The target is a response regulator from Weeksella, or possibly one domain of it: MQILVVEDDKRISDFLTKGLEENGYLVTLCKTAEEVIENYLDLQWDLFIVDVMLPGIDGRQLVQTLRYKKITAPILMLSALNTV

The starting binder was a 126-residue nanobody: QVQLVESGGGSVQAGGSLRLSCAASGNTSGIYQMGWFRQAPGKEREGVAALFVILNLAYYADSVKGRFTVSLDNAKNTVYLQMNSLKPEDTALYYCAAIEQEEDEEEGEFNLLDYWGQGTQVTVSA

Structure prediction before any mutation:
């Protein structure tokens, strides 16, 4: 029930947080992959939602890091339906 | 491979309603997002409504909020667009689209693929 959302665009993050919380999920929002790596890997997450386009360490690199650290929770990448 | 087939288009007078369907077939296990786009003559294609399938979370273009509803029948792998209070400016070719995500979990590598239907025409007369 706990979802970590990694998204630096406030419009997208507000939409996701509001919608997910209205569906009964607990949402934590990070704006960067660095913040996730530094502060949130010692917690248990049921789902990651990760924007591909992040400043600094990008979303693909974050996912590789999560899997390298043996985190097996599902990851959804934010996709082009809202950007194309 | 995923194939998308739209249906339900047609002609209606302003204020009327239509329901579009988009049936997904093939290997749909990686589809996590499905949605509707539209393209009117002489205009660029625009997003209308989309659903994060796993999360059942819907979002809409401002021009259709409160009038259109997207929904999913998981058992049939079919997404619907219920269009109410239709206006002439809603006249367009409506496309279904889907996003597939494949991951190599061992290496954390992703492949994102999009699929498009052929389109179904919606015509709203004044």

At the site, the nanobody's CDR2 loop lay against the target helix bearing Phe15 and Leu20. CDR1 and CDR3 met the strand around target Met77, and CDR3 reached on to the helix bearing Arg60 and Arg67. Numbering is sequential along each chain, with no antibody scheme applied. All structures and binding effects here are a prediction model's estimates, and none was measured.

## Candidate 1: positions 33 and 107

The binder's Gln33 rested on target Leu81, while Glu107 grazed target Gln64. With Gln33Thr and Glu107Thr applied, contact with the target was predicted to persist about unchanged. Thr33 still met Leu81 and Thr107 stayed peripheral, so the starting binder remained the working design.

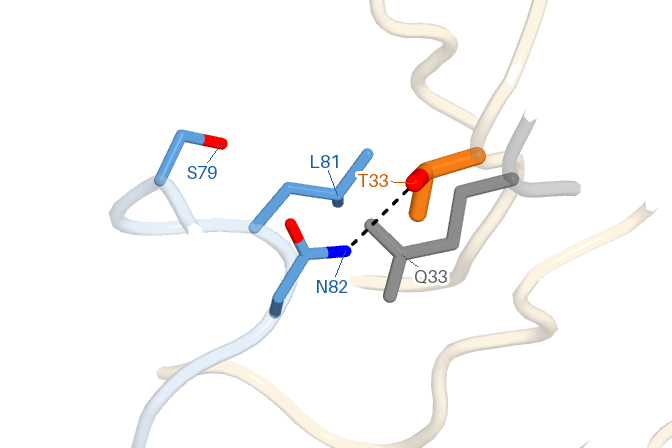
Gln33Thr near target Ser79, Leu81 and Asn82, with the old side chain gray, the new one orange and target residues blue. These views use one predicted model apiece and draw its polar contacts as dashes; the text counts only contacts that most of the models share.

## Candidate 2: positions 57 and 59

Leu57 covered target Phe15, Gly19 and Leu20, and Tyr59 also leaned on Phe15. Our calculations indicated that Leu57Gly with Tyr59Phe was roughly neutral toward complex formation, and neither was kept. Phe59 held on to Phe15, but Gly57 made no lasting contact. The contacts don't explain why that loss cost so little.

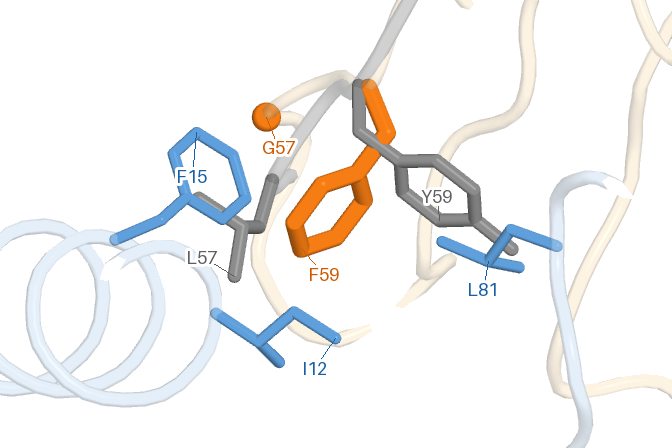
Leu57Gly and Tyr59Phe near target Ile12, Phe15 and Leu81, with the old binder laid onto the new pose.

## Candidate 3: positions 32 and 110

Tyr32 lay on target Leu76 and Met77, hydrogen-bonding to the latter's backbone. Phe110 sat against target Val63, Ile75 and Met77, its backbone bonded to Arg60. After Tyr32Phe and Phe110His, predicted binding deteriorated sharply, and the pair was dropped. The model could not place the binder reliably. Polar histidine may suit that greasy patch poorly, though neither change was tested alone.

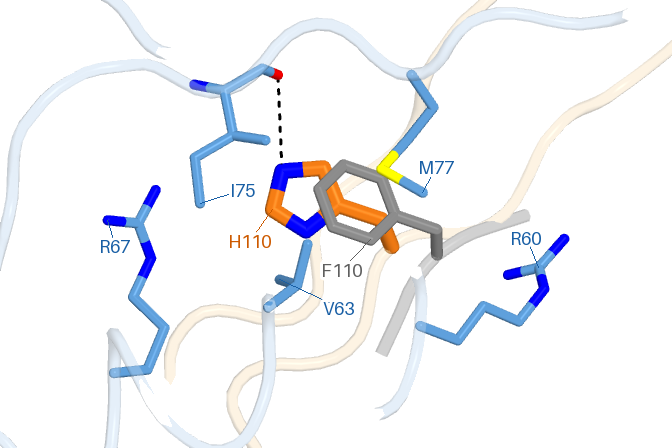
Phe110His near target Arg60, Val63, Ile75 and Met77.

## Candidate 4: positions 55 and 56

Leu55 touched target Leu20, while Asn56 had no steady partner. The model suggested that Leu55Ile and Asn56Leu left affinity about where it was, so the working design stood. Ile55 only brushed target Leu20 and Ile49, and Leu56 found no surface to bury itself against.

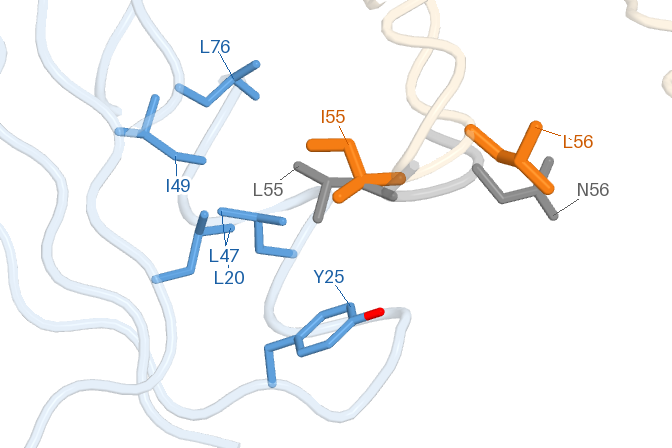
Leu55Ile and Asn56Leu near target Leu20, Ile49 and Leu76.

## Candidate 5: positions 35, 52, 55 and 112

Gly35 had no regular contact, Phe52 met target Leu16 and Leu78, Leu55 met Leu20, and Leu112 met Met77. With Gly35Asn, Phe52Asp, Leu55Glu and Leu112Phe applied, the modelled interaction weakened greatly, and all were discarded. No trustworthy pose emerged. Burying carboxylates against leucines is costly, which makes the acidic changes plausible suspects.

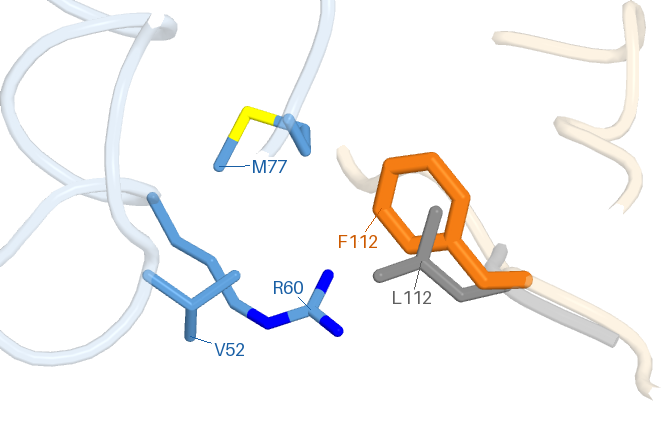
Leu112Phe near target Val52, Arg60 and Met77, with the variant laid onto the earlier design's pose.

## Candidate 6: positions 56 and 58

Asn56 stood clear of the target, and Ala58 just reached target Phe15. By our calculations, Asn56Gln with Ala58Glu made little difference to complex formation, and neither was adopted. The new residues stayed just as remote, which probably explains the tolerance.

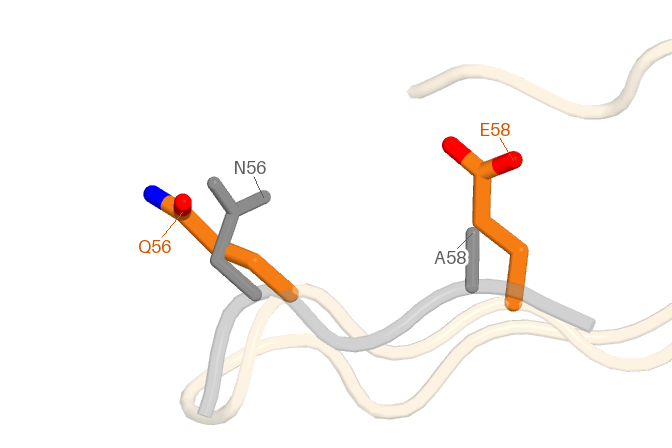
Asn56Gln and Ala58Glu, with no target residue close enough to draw.

## Candidate 7: positions 110 and 112

Phe110 and Leu112 both rested on target Met77, with Phe110 extending to Val63 and Ile75. Predicted binding deteriorated after Phe110Tyr and Leu112Gln, so they were set aside. The binder's placement became uncertain. Both changes brought polar groups to a nonpolar surface, a possible cause.

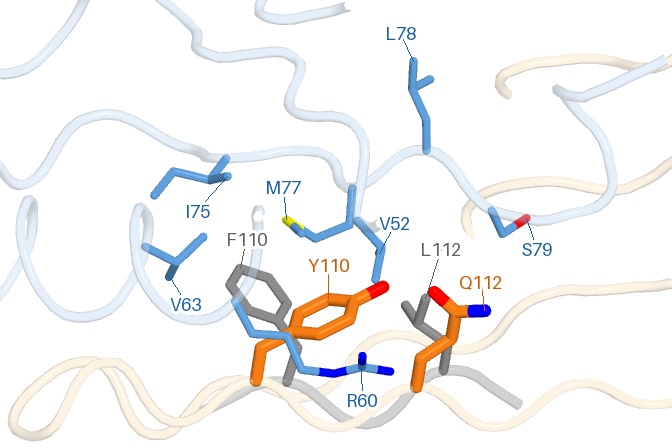
Phe110Tyr and Leu112Gln near target Val52, Val63, Ile75 and Met77.

## Candidate 8: positions 52 and 113

Phe52 nestled against target Leu16 and Leu78, while Leu113 lay off the interface. The model put affinity after Phe52Tyr and Leu113Ile at about its previous level, and the working design stayed. Tyr52 traded the leucines for a hydrogen bond and packing with target Asn82, apparently an even exchange. Ile113 remained uninvolved.

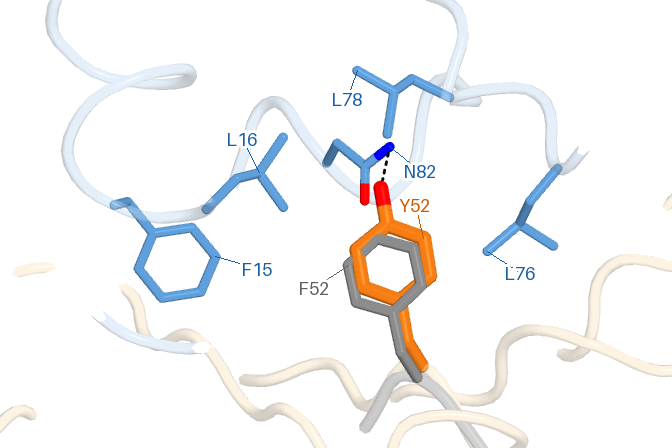
Phe52Tyr near target Leu16, Leu78 and Asn82.

## Candidate 9: positions 32, 59, 105 and 112

Tyr32 met target Leu76 and Met77, Tyr59 met Phe15, Glu105 skimmed Arg67, and Leu112 met Met77. With Tyr32Arg, Tyr59Phe, Glu105Arg and Leu112Glu applied, contact was expected to hold roughly steady, and none was retained.

Arg32 kept only target Leu76, Phe59 added Leu16, and Glu112 merely brushed Ser79. Arg105 bonded to the backbone of target Thr72 but sat near the like-charged Arg67. Gains and losses may have cancelled, and position 112 evidently could tolerate a polar residue in this setting.

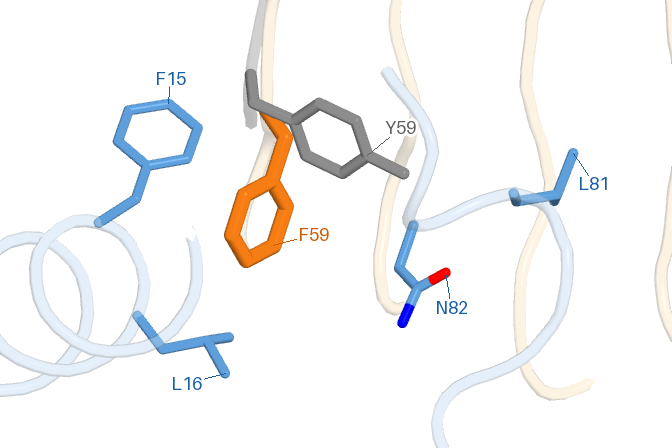
Tyr59Phe near target Phe15, Leu16, Leu81 and Asn82.

## Candidate 10: positions 32 and 110

Tyr32 and Phe110 both contacted target Met77, with Tyr32 also on Leu76 and Phe110 on Val63 and Ile75. Our calculations indicated that Tyr32Ser with Phe110Ile favored complex formation, and this became the working design.

Ile110 preserved the packing on target Val63 and Met77 and the backbone bond to Arg60. Ser32 hardly reached the target, but the binder's Gln33 took over bonding to the Met77 backbone, and Tyr59 bonded to target Asn82. Smaller side chains may have let the loops settle differently.

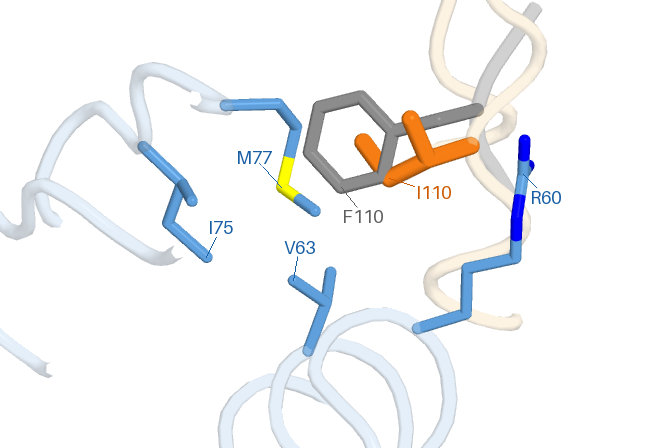
Phe110Ile near target Arg60, Val63, Ile75 and Met77.

## Candidate 11: positions 52 and 59

Phe52 now touched target Leu16, Leu76 and Leu78. Tyr59 spanned target Phe15, Leu81, Asn82 and Val84, hydrogen-bonding to Leu81 and Asn82. After Phe52Tyr and Tyr59Asn, predicted binding improved, and both were carried forward.

Tyr52 lay against target Phe15, Leu78 and Asn82, while Asn59 kept only Phe15. Since Phe52Tyr had appeared in a neutral candidate, context probably mattered: shrinking residue 59 may have freed room near Asn82.

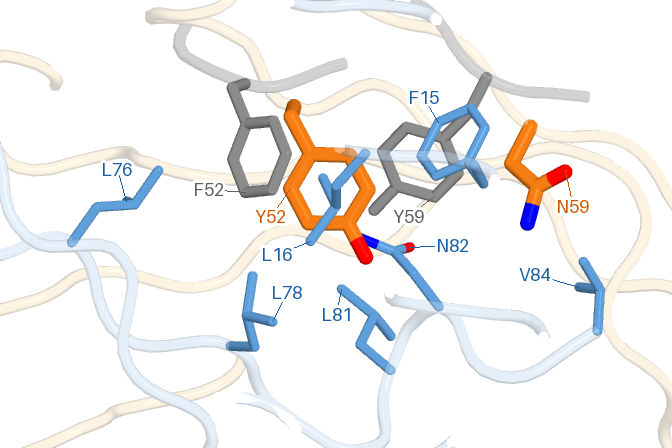
Phe52Tyr and Tyr59Asn near target Phe15, Leu78, Asn82 and Val84.

## Candidate 12: positions 33, 56, 59 and 108

Gln33 hydrogen-bonded to target Met77, Ser79 and Asn82, Asn56 had no partner, Asn59 touched Phe15, and Gly108 hovered by the Arg60 helix. The model suggested that Gln33Glu, Asn56Gly, Asn59Tyr and Gly108Tyr together raised affinity, so all joined the working design.

Glu33 bonded to both the side chain and backbone of target Ser79, while Gly56 stayed clear. The restored Tyr59 bonded to target Arg11 and touched Phe15 and Val84. Tyr108 spread across target Gln64, Arg67 and Tyr68, surface a glycine could not cover. That is an appealing explanation, but the credit cannot be divided.

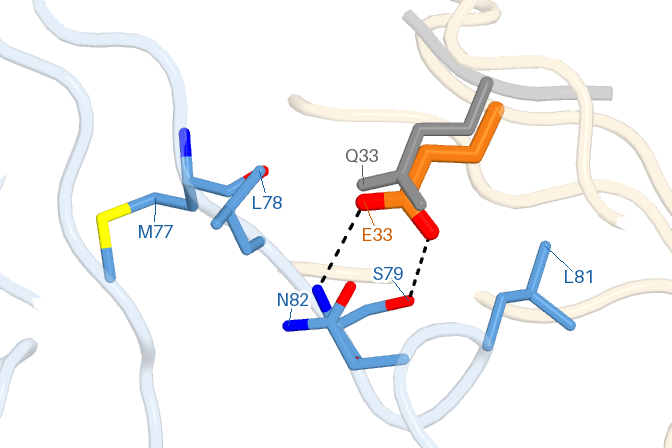
Gln33Glu near target Met77, Ser79 and Asn82.

## Candidate 13: positions 52 and 99

Tyr52 sat on target Phe15 and Leu78, and Ile99 on Ser79 and Leu81. With Tyr52Phe and Ile99Val applied, the interaction was predicted to weaken, so both were rejected. Phe52 shifted to target Leu16, Leu76 and Leu78, while Val99 kept the same partners. The binder's Glu33 lost its bond to the Ser79 backbone, hinting that small trims had unsettled their neighbors.

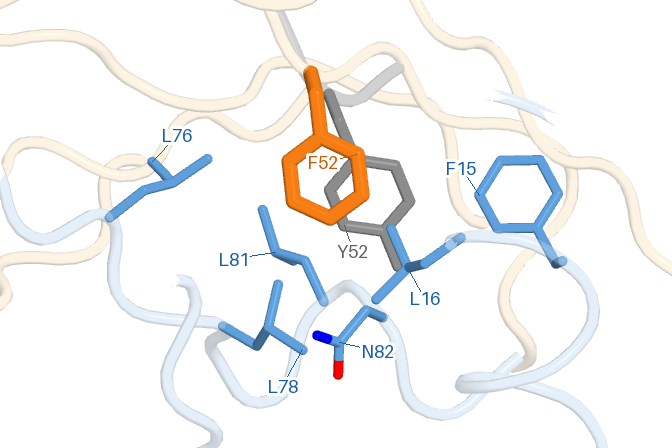
Tyr52Phe near target Phe15, Leu16, Leu76 and Leu78.

## Candidate 14: positions 50 and 59

Ala50 touched target Val84, while Tyr59 bonded to Arg11 and lay on Phe15 and Val84. Our calculations indicated that Ala50Tyr with Tyr59Gln strongly favored complex formation, making this the working design.

Tyr50 packed against target Leu81 and Asn82 and hydrogen-bonded to Ser79. Gln59 kept Phe15 and Val84 and bonded to Asn82. Framework residues joined in, with Gly47 bonding to target Thr83 and Trp116 reaching Leu81. The pair probably matched this loop's mix of greasy and polar groups.

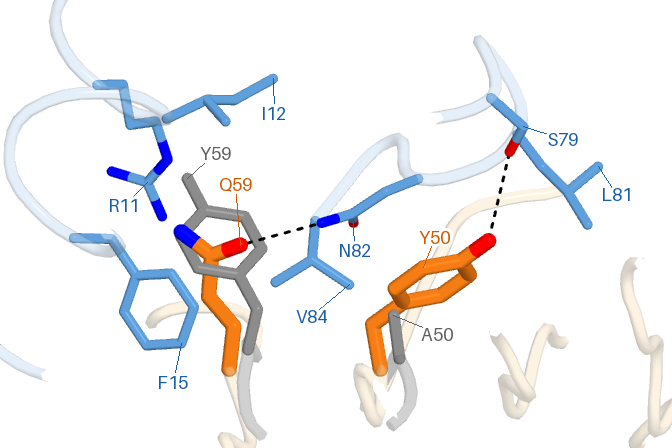
Ala50Tyr and Tyr59Gln near target Phe15, Ser79, Leu81, Asn82 and Val84.

## Candidate 15: positions 57, 108, 109 and 112

Leu57 covered target Phe15, Gly19 and Leu20, and Tyr108 covered Gln64, Arg67 and Tyr68. Glu109 skirted target Val63 and Gln64, while Leu112 met Val52, Met77 and Ser79. Computed binding deteriorated after Leu57Gln, Tyr108Asp, Glu109Phe and Leu112Ile, and none was kept.

Gln57 lost target Leu20, Asp108 retained only Arg67, Ile112 lost Ser79, and Phe109 added nothing. Since even glycine had been tolerated at 57, the lost ring at 108 seems a likelier cause.

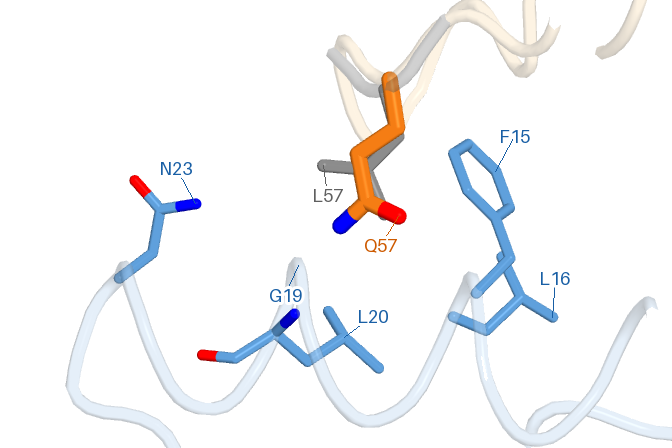
Leu57Gln near target Phe15, Gly19 and Leu20.

## Candidate 16: positions 52 and 97

Tyr52 lay among target Phe15, Leu16 and Leu78 and bonded to Asn82, while Ala97 grazed Leu81. The model suggested that Tyr52Ser and Ala97Ile lowered affinity, so the working design stood. Ser52 scarcely reached target Leu76, Ile97 made no stable contact, and Tyr50 lost its bond to target Ser79. Serine was probably too small to fill the ring's place.

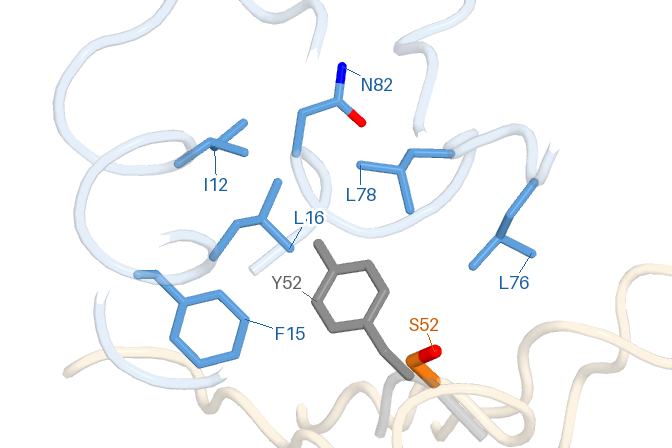
Tyr52Ser near target Phe15, Leu16, Leu78 and Asn82.

## Candidate 17: positions 33 and 103

Glu33 hydrogen-bonded to target Ser79, and Glu103 formed a salt bridge with target Arg67. With Glu33Arg and Glu103Arg applied, the interaction was predicted to weaken markedly, and both were dropped.

Arg33 bonded to target Met77 and Asn82 instead, while Arg103 only brushed Ile75. Tyr50 and Tyr52 lost their respective bonds to target Ser79 and Asn82. Losing the salt bridge and disturbing this network probably both hurt.

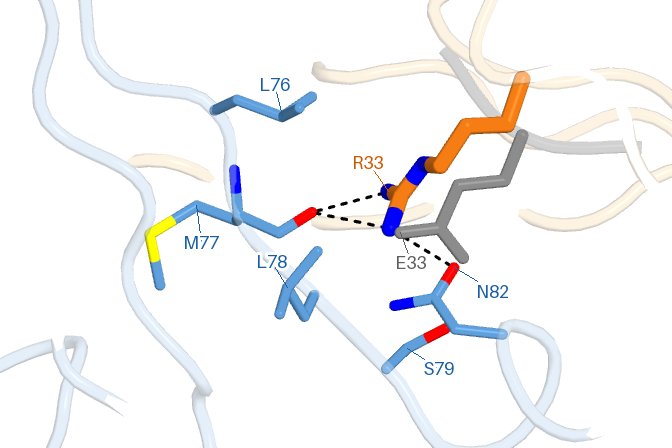
Glu33Arg near target Met77, Ser79 and Asn82.

## The resulting design

Candidate 14 was the best overall, with a confidently modelled interface and predicted binding far better than at the start. It carried Tyr32Ser, Gln33Glu, Ala50Tyr, Phe52Tyr, Asn56Gly, Tyr59Gln, Gly108Tyr and Phe110Ile.

Its sequence: QVQLVESGGGSVQAGGSLRLSCAASGNTSGISEMGWFRQAPGKEREGVAYLYVILGLAQYADSVKGRFTVSLDNAKNTVYLQMNSLKPEDTALYYCAAIEQEEDEEEYEINLLDYWGQGTQVTVSA

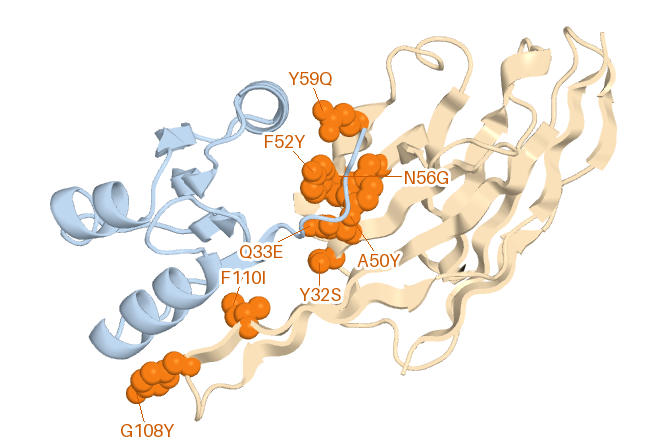
The whole final complex, with the target pale blue, the binder pale orange and side chains that differ from the start as orange spheres.

## What this target wants

Around the target's Ser79 to Val84 loop, the predictions favor side chains that combine packing with hydrogen bonds: the binder's Tyr50 and Gln59, supported by Glu33 bonding to Ser79. They favor a ring at 52, preferably tyrosine in this setting, linking target Phe15, Leu16 and Leu78 to Asn82.

In CDR3, they favor a nonpolar residue such as isoleucine at 110 against target Val63 and Met77, a broad ring at 108, and an acid at 103 facing target Arg67. The binder's Gln101, never varied, anchors the target strand through backbone hydrogen bonds. Position 56 appears permissive.

The predictions argue against small or acidic residues at 52, polar rings at 110, and reversing the charges at 33 and 103 together. Every change came with at least one other, so these preferences are inferences from combinations.